# Covering a hydrophobic patch on ribosomal protein uL23

How do you cover a greasy patch when its border is full of polar groups? That is the problem posed by this site on uL23, a protein of the large ribosomal subunit in placental mammals. Methionine, leucine and isoleucine side chains sit beside acids, an amide and exposed backbone, and a binder has to accommodate them all.

The target sequence: MAPKAKKEALAPPKAEAKAKALKAKKVVLKGIAPRRSKLDHCAIIKFPLTTESAMKKIEDNNTLVFIVDVKANKHQIKQAVKKLYAIDVAKVNTLIRPDGEKKAYVRLAPDHDALGVANKIGII

The starting design, a 73-residue minibinder: RRRELRRLERQIREYERFIREIRIKIRIAMREYRRSGGSEEAMEILRILRIFEMMYIRKLRKLIREYRRALAA

Predicted structure:
């Protein structure tokens, strides 16, 4: 009795407040993720870390460390950094901190200098 | 080979500029630290800036050594 042709299941973008039930992860595994809802490159990268270990990664491993959107995967992070800062990225590693935030280790291509890029992107 | 020397010269000048600029930022951050009554946030900014200053200086020294070595070869 519920034909699937129910009123455009393609909820408008703003129906997200209501679409929360539709995104009920527990039951929906086929997350027919709306293709129009892509992560904004600027929103993916939240801020750089300047902890002592992160600064050591810049100097020793040509690597910048960012806090990123938990939902972002490595490819999205790589593209976001590439677009936002105009640099080539060699590799991205991620981990999720115990507090739930995602940390991304973004290693730059050898022709880019992470210490110089840190200056360019305003980490300081 | 001449291309490498030019690259190193450019990098040396860039890091000399970075050092001059960060020293200005450190002076500004010291003023903010005093104005804020020694806030923890201002102190952390100062600490980060000084760490970067030291990294820039170490990188500059490394670039100068590489440049001199390339000249001697």
């Amino acid at each position: 009795m519920a034909p699937k042709a129910k009123k455009e299941a393609l909820a408008p973008p703003k129906a997200e407040a209501k679409a929360k039930a539709l995104k009920a992860k527990k039951v929906v595994l086929k997350g027919i993720a709306p293709r129009r809802s892509k992560l904004d490159h600027c929103a993916i990268i939240k801020f750089p870390l300047t902890t002592e270990s992160a600064m050591k990664k810049i100097e020793d491993n040509n690597t910048l460390v960012f806090i990123v959107d938990v939902k972002a995967n490595k490819h999205q992070i790589k593209q976001a950094v590439k677009k936002l800062y105009a640099i080539d990225v060699a590799k991205v590693n991620t981990l999720i901190r115990p507090d739930g935030e995602k940390k991304a280790y973004v290693r730059l291509a050898p022709d880019h200098d992470a210490l110089g890029v840190a200056n360019k992107i305003g980490i300081i | 080979r001449r291309r490498e020397l030019r690259r190193l010269e450019r990098q040396i000048r860039e890091y000399e500029r970075f050092i001059r600029e960060i020293r200005i930022k450190i002076r500004i951050a010291m003023r903010e630290y005093r104005r804020s009554g020694g806030s923890e946030e201002a102190m952390e900014i100062l600490r980060i800036l000084r760490i970067f200053e030291m990294m820039y200086i170490r990188k500059l020294r490394k670039l100068i050594r590489e440049y001199r070595r390339a000249l001697a070869a």

The target's hydrophobic surface comprises M55, I58 and L115 on helices, and I123 and I124 at the end of the chain. Nearby are its polar T50, E59, D113 and N119. The binder meets them with two helices, and each variant is built on the current lead, the best design so far. All structures and effects of edits here come from computer prediction, not measurement.

## The acidic edge and nearby aromatics

Binder R58, on helix 2, forms a salt bridge with target E59. What does R58→Y do to predicted binding? Decline, and a large one. The variant has no reliable bound pose. Tyrosine cannot supply the positive charge that pairs with the glutamate, which probably matters, though its rigid ring may also fit poorly.

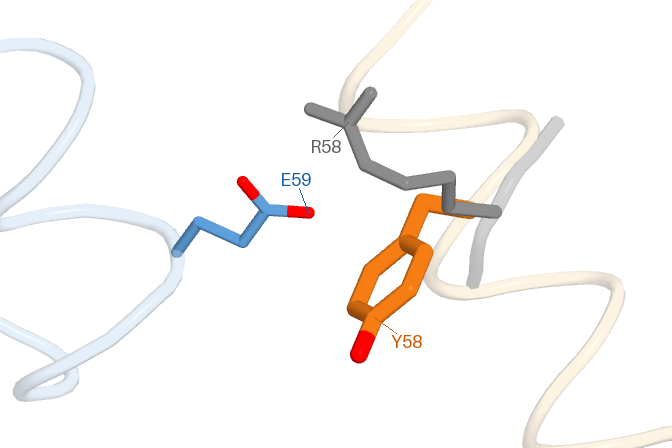
R58→Y overlaid on the earlier pose beside target E59, with the old side chain gray, the new one orange and the target blue. Here and below, any dashes link polar atoms that lie close in one sampled model; some don't hold up in repeat predictions, and the text doesn't count them.

One turn along, binder K62 has no steady contact with the target. Is the binder improved by K62→R? It appears so in the prediction, and this becomes the current lead. The arginine only grazes target E59. Elsewhere, target N119 gains a hydrogen bond from binder K25 while losing its contacts with binder F18 and Y56, and binder I22 loosens from target I124. These small rearrangements do not clearly explain the gain.

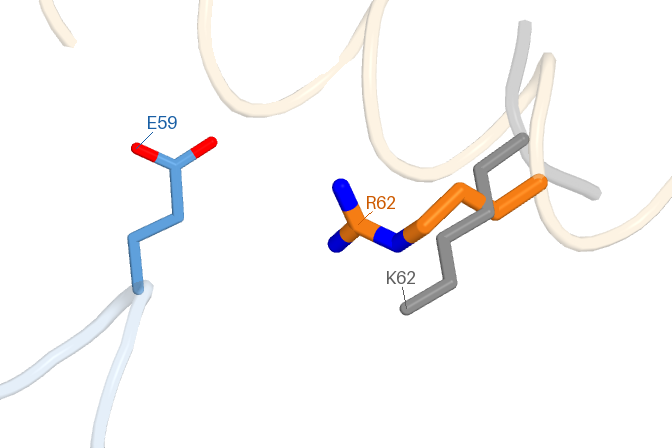
K62→R near target E59.

Binder Y56 rests against target L115 and I124, while R58 holds its salt bridge. Is Y56→I/R58→Y predicted to bind less well than the current lead? Yes, far less well, with no dependable pose. R58→Y was already very damaging alone, so we learn little about isoleucine at 56, except that it does not rescue the variant.

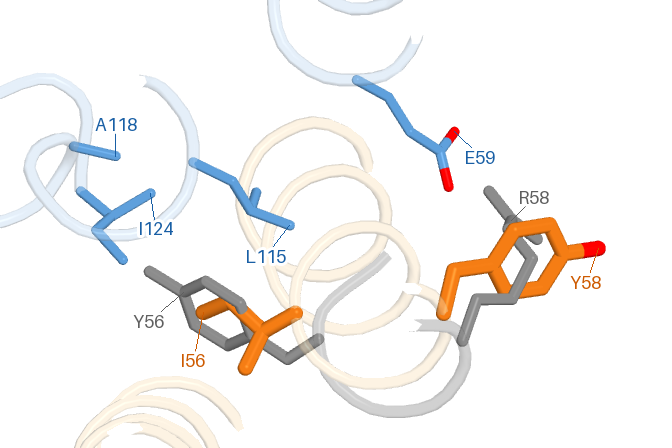
Y56→I/R58→Y overlaid on the earlier pose, with target E59, L115, A118 and I124.

On helix 1, binder F18 lies against target G116. How would F18→G/Y56→A change engagement, given that Y56 also covers target L115 and I124? It greatly weakens predicted engagement, and the model cannot place the binder with confidence. Removing two rings sacrifices packing surface, and glycine tends to destabilize helices. Either edit, or both, could be responsible.

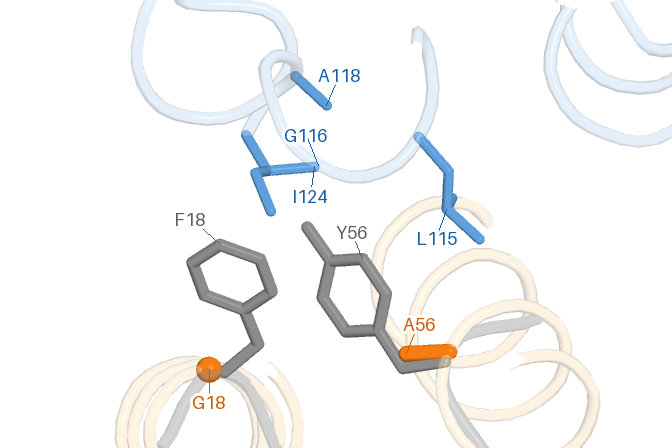
F18→G/Y56→A overlaid on the earlier pose, with target L115, G116, A118 and I124.

## The target's chain end and the hydrophobic patch

Binder K25, on helix 1, hydrogen-bonds to target N119 and to the backbone of target I124. What is the prediction for K25→Q? Decline, by a wide margin. Glutamine makes neither bond and merely brushes I124, and a new salt bridge from binder R62 to target E59 does not compensate. Because I124 ends the modelled chain, lysine's reach and positive charge may suit a terminal carboxylate there.

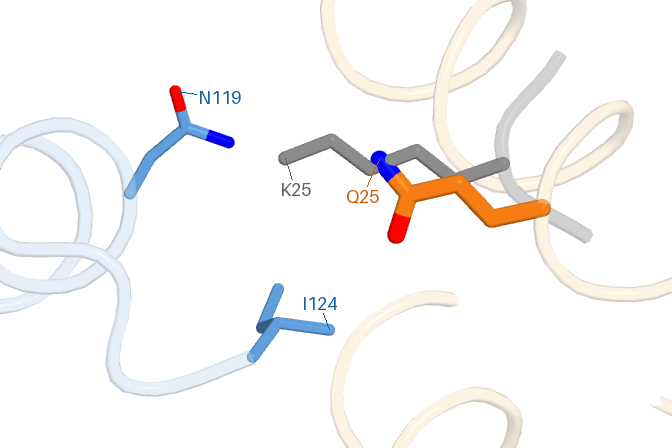
K25→Q beside target N119 and I124.

Does Y56→W, enlarging the binder ring that lies on target L115 and I124, improve the design? It appears not; predicted binding worsens. Tryptophan keeps both packing contacts and even adds a hydrogen bond to the backbone of L115, so lost contacts are not the explanation. Its bulkier shape may fit less comfortably than tyrosine's.

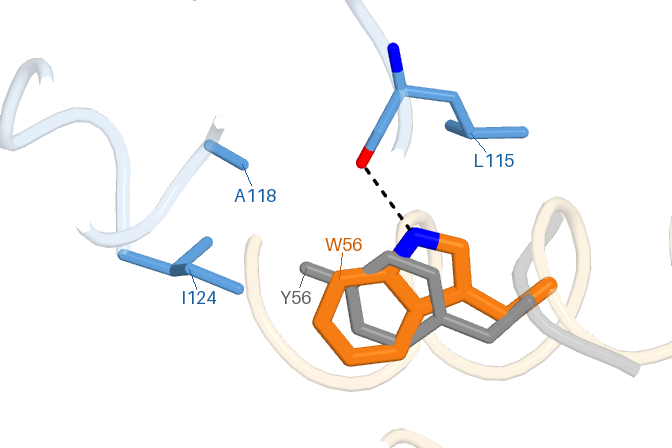
Y56→W with target L115, A118 and I124.

Binder M30, on helix 1, has no steady target contact, while I48, on helix 2, packs against target M55. Is M30→E/I48→V expected to bind less well than the current lead? No, it is predicted to bind better, and both edits are carried forward. E30 stays off the interface, while V48 touches target T50 as well as M55. The shorter side chain may settle more neatly, or the glutamate may favor the binder's own fold, but the two effects cannot be separated.

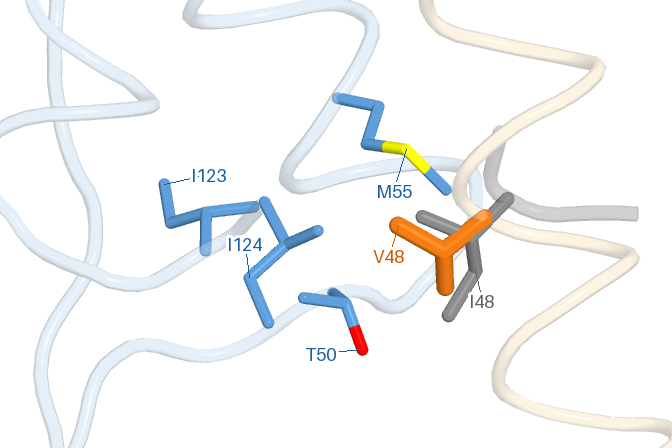
I48→V with target T50, M55, I123 and I124.

Binder F52, on helix 2, contacts target M55, L115, A118 and I123. How would F52→K alter engagement? It sharply weakens modelled engagement. Lysine turns to target I124, packing against it and hydrogen-bonding to its backbone. Binder Y56 and K59 gain polar contacts with target N119 and D113, respectively, but binder F18, K25 and L49 each lose a contact. Most likely, a flexible, charged chain cannot replace a ring that bridges the hydrophobic patch.

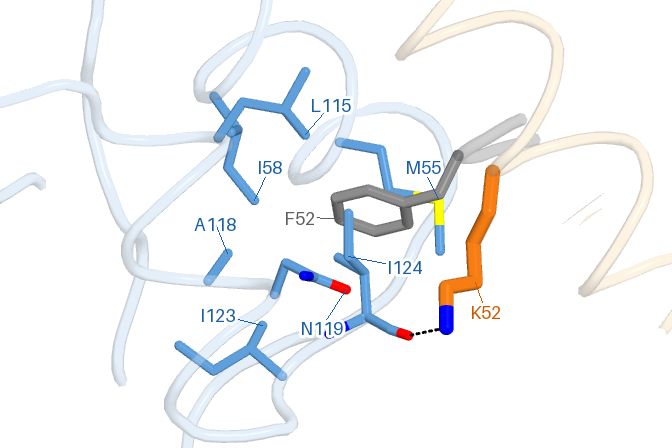
F52→K among target M55, I58, L115, A118, N119, I123 and I124.

Binder I22, on helix 1, only skims target I124. What effect is I22→V predicted to have? None. Valine has no steady target contact, suggesting that isoleucine's light touch contributes little. The current lead keeps I22.

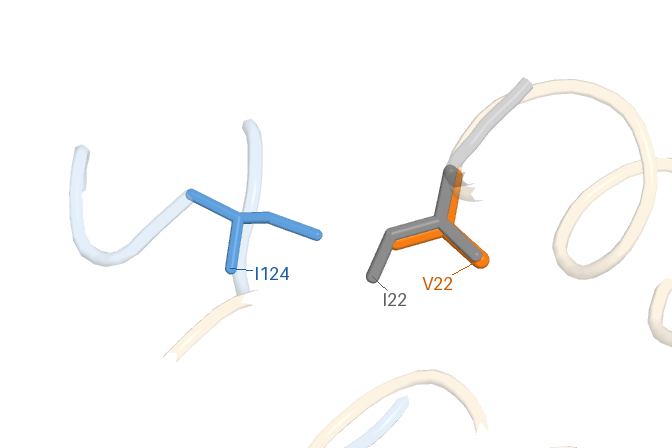
I22→V near target I124.

## The rim of the site

Binder K59, on helix 2, packs against target L115. Does K59→E make a better binder? It appears not; predicted binding is much worse, and no convincing pose emerges. Lysine's long hydrocarbon stem can lie on a leucine while its charge remains exposed. Glutamate shortens that stem and brings a negative charge near target D113, so poorer packing and repulsion are both plausible causes.

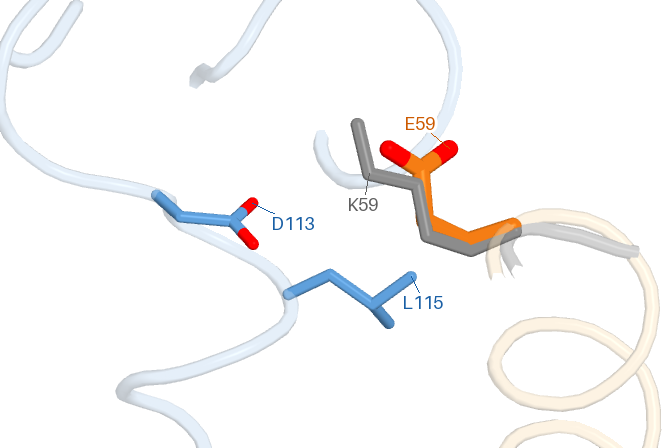
K59→E overlaid on the earlier pose, with target D113 and L115.

Binder R47, on helix 2, hydrogen-bonds to the backbone of target T50, and binder R58 pairs with target E59. Does R47→N/R58→N bind less well than the current lead in the model? Yes, less well. Neither asparagine holds a steady contact, and packing between the binder's M55 and the target's M55 disappears. Short, neutral amides probably cannot span these gaps, though we cannot tell how much each edit costs.

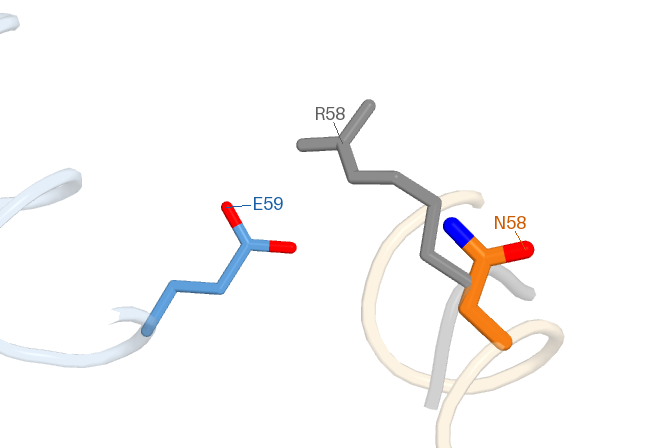
R58→N near target E59.

How would F18→Q, replacing the binder ring that lies on target G116, affect engagement? It leaves predicted engagement about the same, and the current lead keeps F18. Glutamine makes only glancing contact with target G116 and N119. An aromatic ring therefore seems dispensable here. That casts some suspicion on Y56→A in the earlier F18→G/Y56→A variant, although glycine could do harm that glutamine does not.

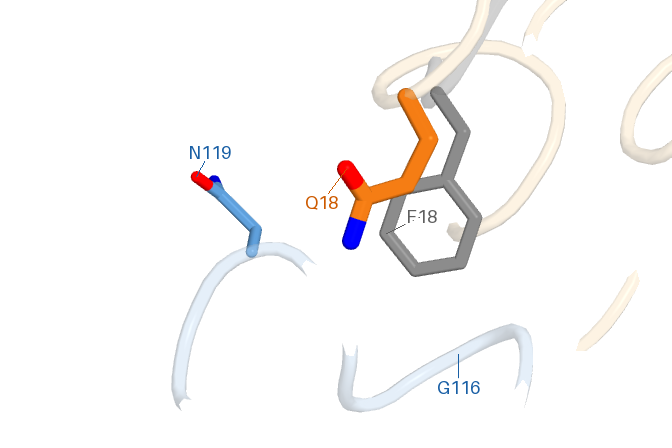
F18→Q beside target G116 and N119.

Binder R62 lightly touches target E59. What verdict describes the expected effect of R62→F? None, and R62 stays. Phenylalanine makes no steady contact, yet does about as well as arginine. The earlier gain from K62→R is thus unlikely to depend on attraction to the glutamate.

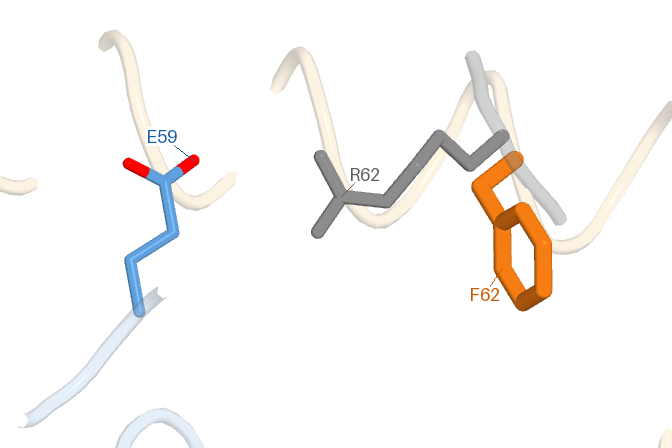
R62→F near target E59.

## Target M55 and the flanking surfaces

Binder I51, on helix 2, packs against target M55. Is the design improved by I51→N? The prediction says so, and this variant becomes the current lead. Asparagine still packs against M55 and shows no new hydrogen bond to the target, so the contacts do not explain the improvement. A polar side chain may simply suit a partly exposed position.

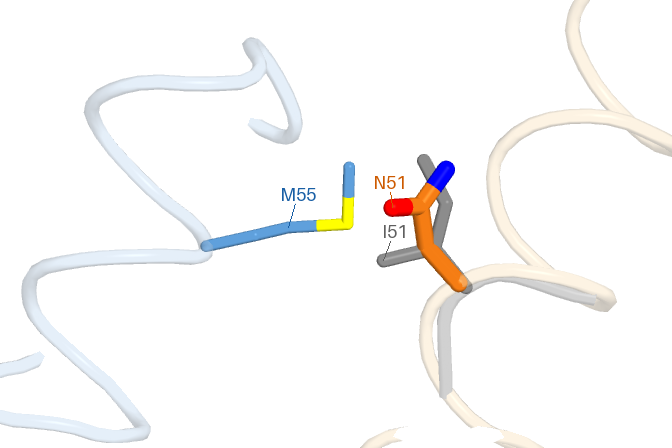
I51→N against target M55.

Binder I22 grazes target I124, and binder Y56 covers target L115 and I124. Is I22→L/Y56→F predicted to bind less well than the current lead? Yes, less well, and the pose shifts. L22 still only grazes I124, while F56 keeps tyrosine's packing and adds target N119. Other contacts appear, including a salt bridge from binder E14 to target K120, but binder K25 loses its hydrogen bond to target N119, and binder R47 its bond to target T50. Those losses may outweigh the gains, though neither edit can be singled out.

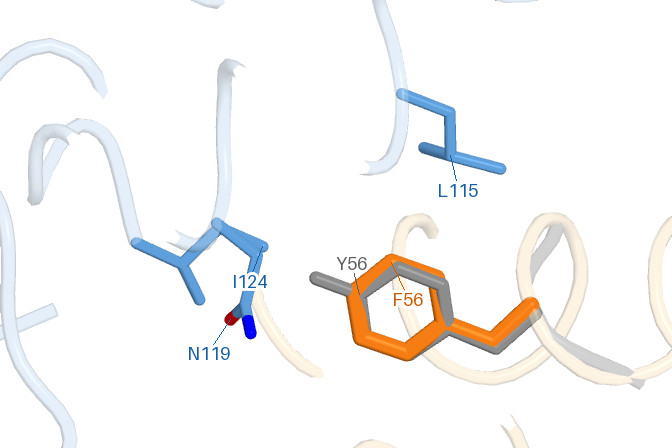
Y56→F with target L115, N119 and I124, the old binder overlaid on the new pose.

Binder A42, on helix 2, has no steady target contact. How would A42→W change engagement? It weakens predicted engagement. Tryptophan reaches the target's A21, A24 and K25, outside the main site, and the pose shifts. Binder F18, F52 and Y56 gain contacts, but the binder's own K25 again loses its hydrogen bond to target N119. The new foothold may draw the binder away from a better alignment.

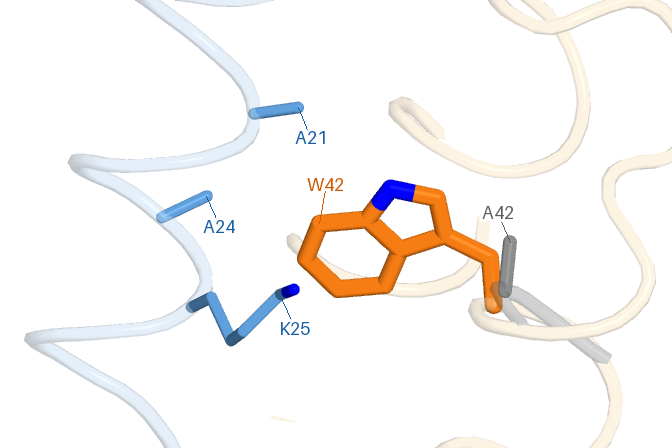
A42→W with target A21, A24 and K25, the old binder overlaid on the new pose.

## What this target wants

The best design overall carries M30→E/I48→V/I51→N/K62→R. It is predicted to bind far better than the start, with a confidently modelled interface.

Its sequence: RRRELRRLERQIREYERFIREIRIKIRIAEREYRRSGGSEEAMEILRVLRNFEMMYIRKLRRLIREYRRALAA

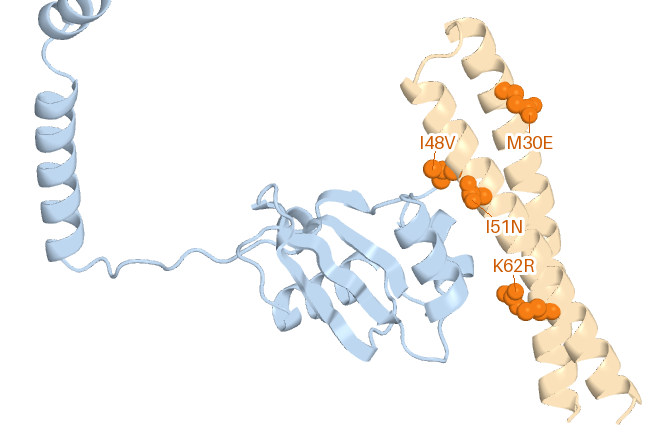
The whole final complex, with the target pale blue, the binder pale orange and side chains that differ from the start as orange spheres.

The predictions favor a hydrophobic center built on binder F52, which spans target M55, L115, A118, I123 and I124. Beside it, tyrosine at binder position 56 fares best of the residues tried. Binder Y15, L49 and M55 add packing, and Y15 hydrogen-bonds to target D113 and the G116 backbone, though these three positions are untested.

Around that center, the predictions favor long, positively charged binder side chains: K25 for target N119 and the chain end, R58 for target E59, and K59 lying on target L115. Binder R47 reaches the T50 backbone, but its value is not isolated. Near target T50 and M55, the smaller V48 and polar N51 are favored, with valine tested only alongside M30→E. Binder positions 18, 22 and 62 tolerate some variation.

The changes to avoid, by these predictions, are lysine at binder position 52, an acid at 59, neutral replacements at 25 or 58, and tryptophan at 42 or 56. New contacts often accompany worse predicted binding here, so preserving the central ring and its charged border is a better guide than adding more.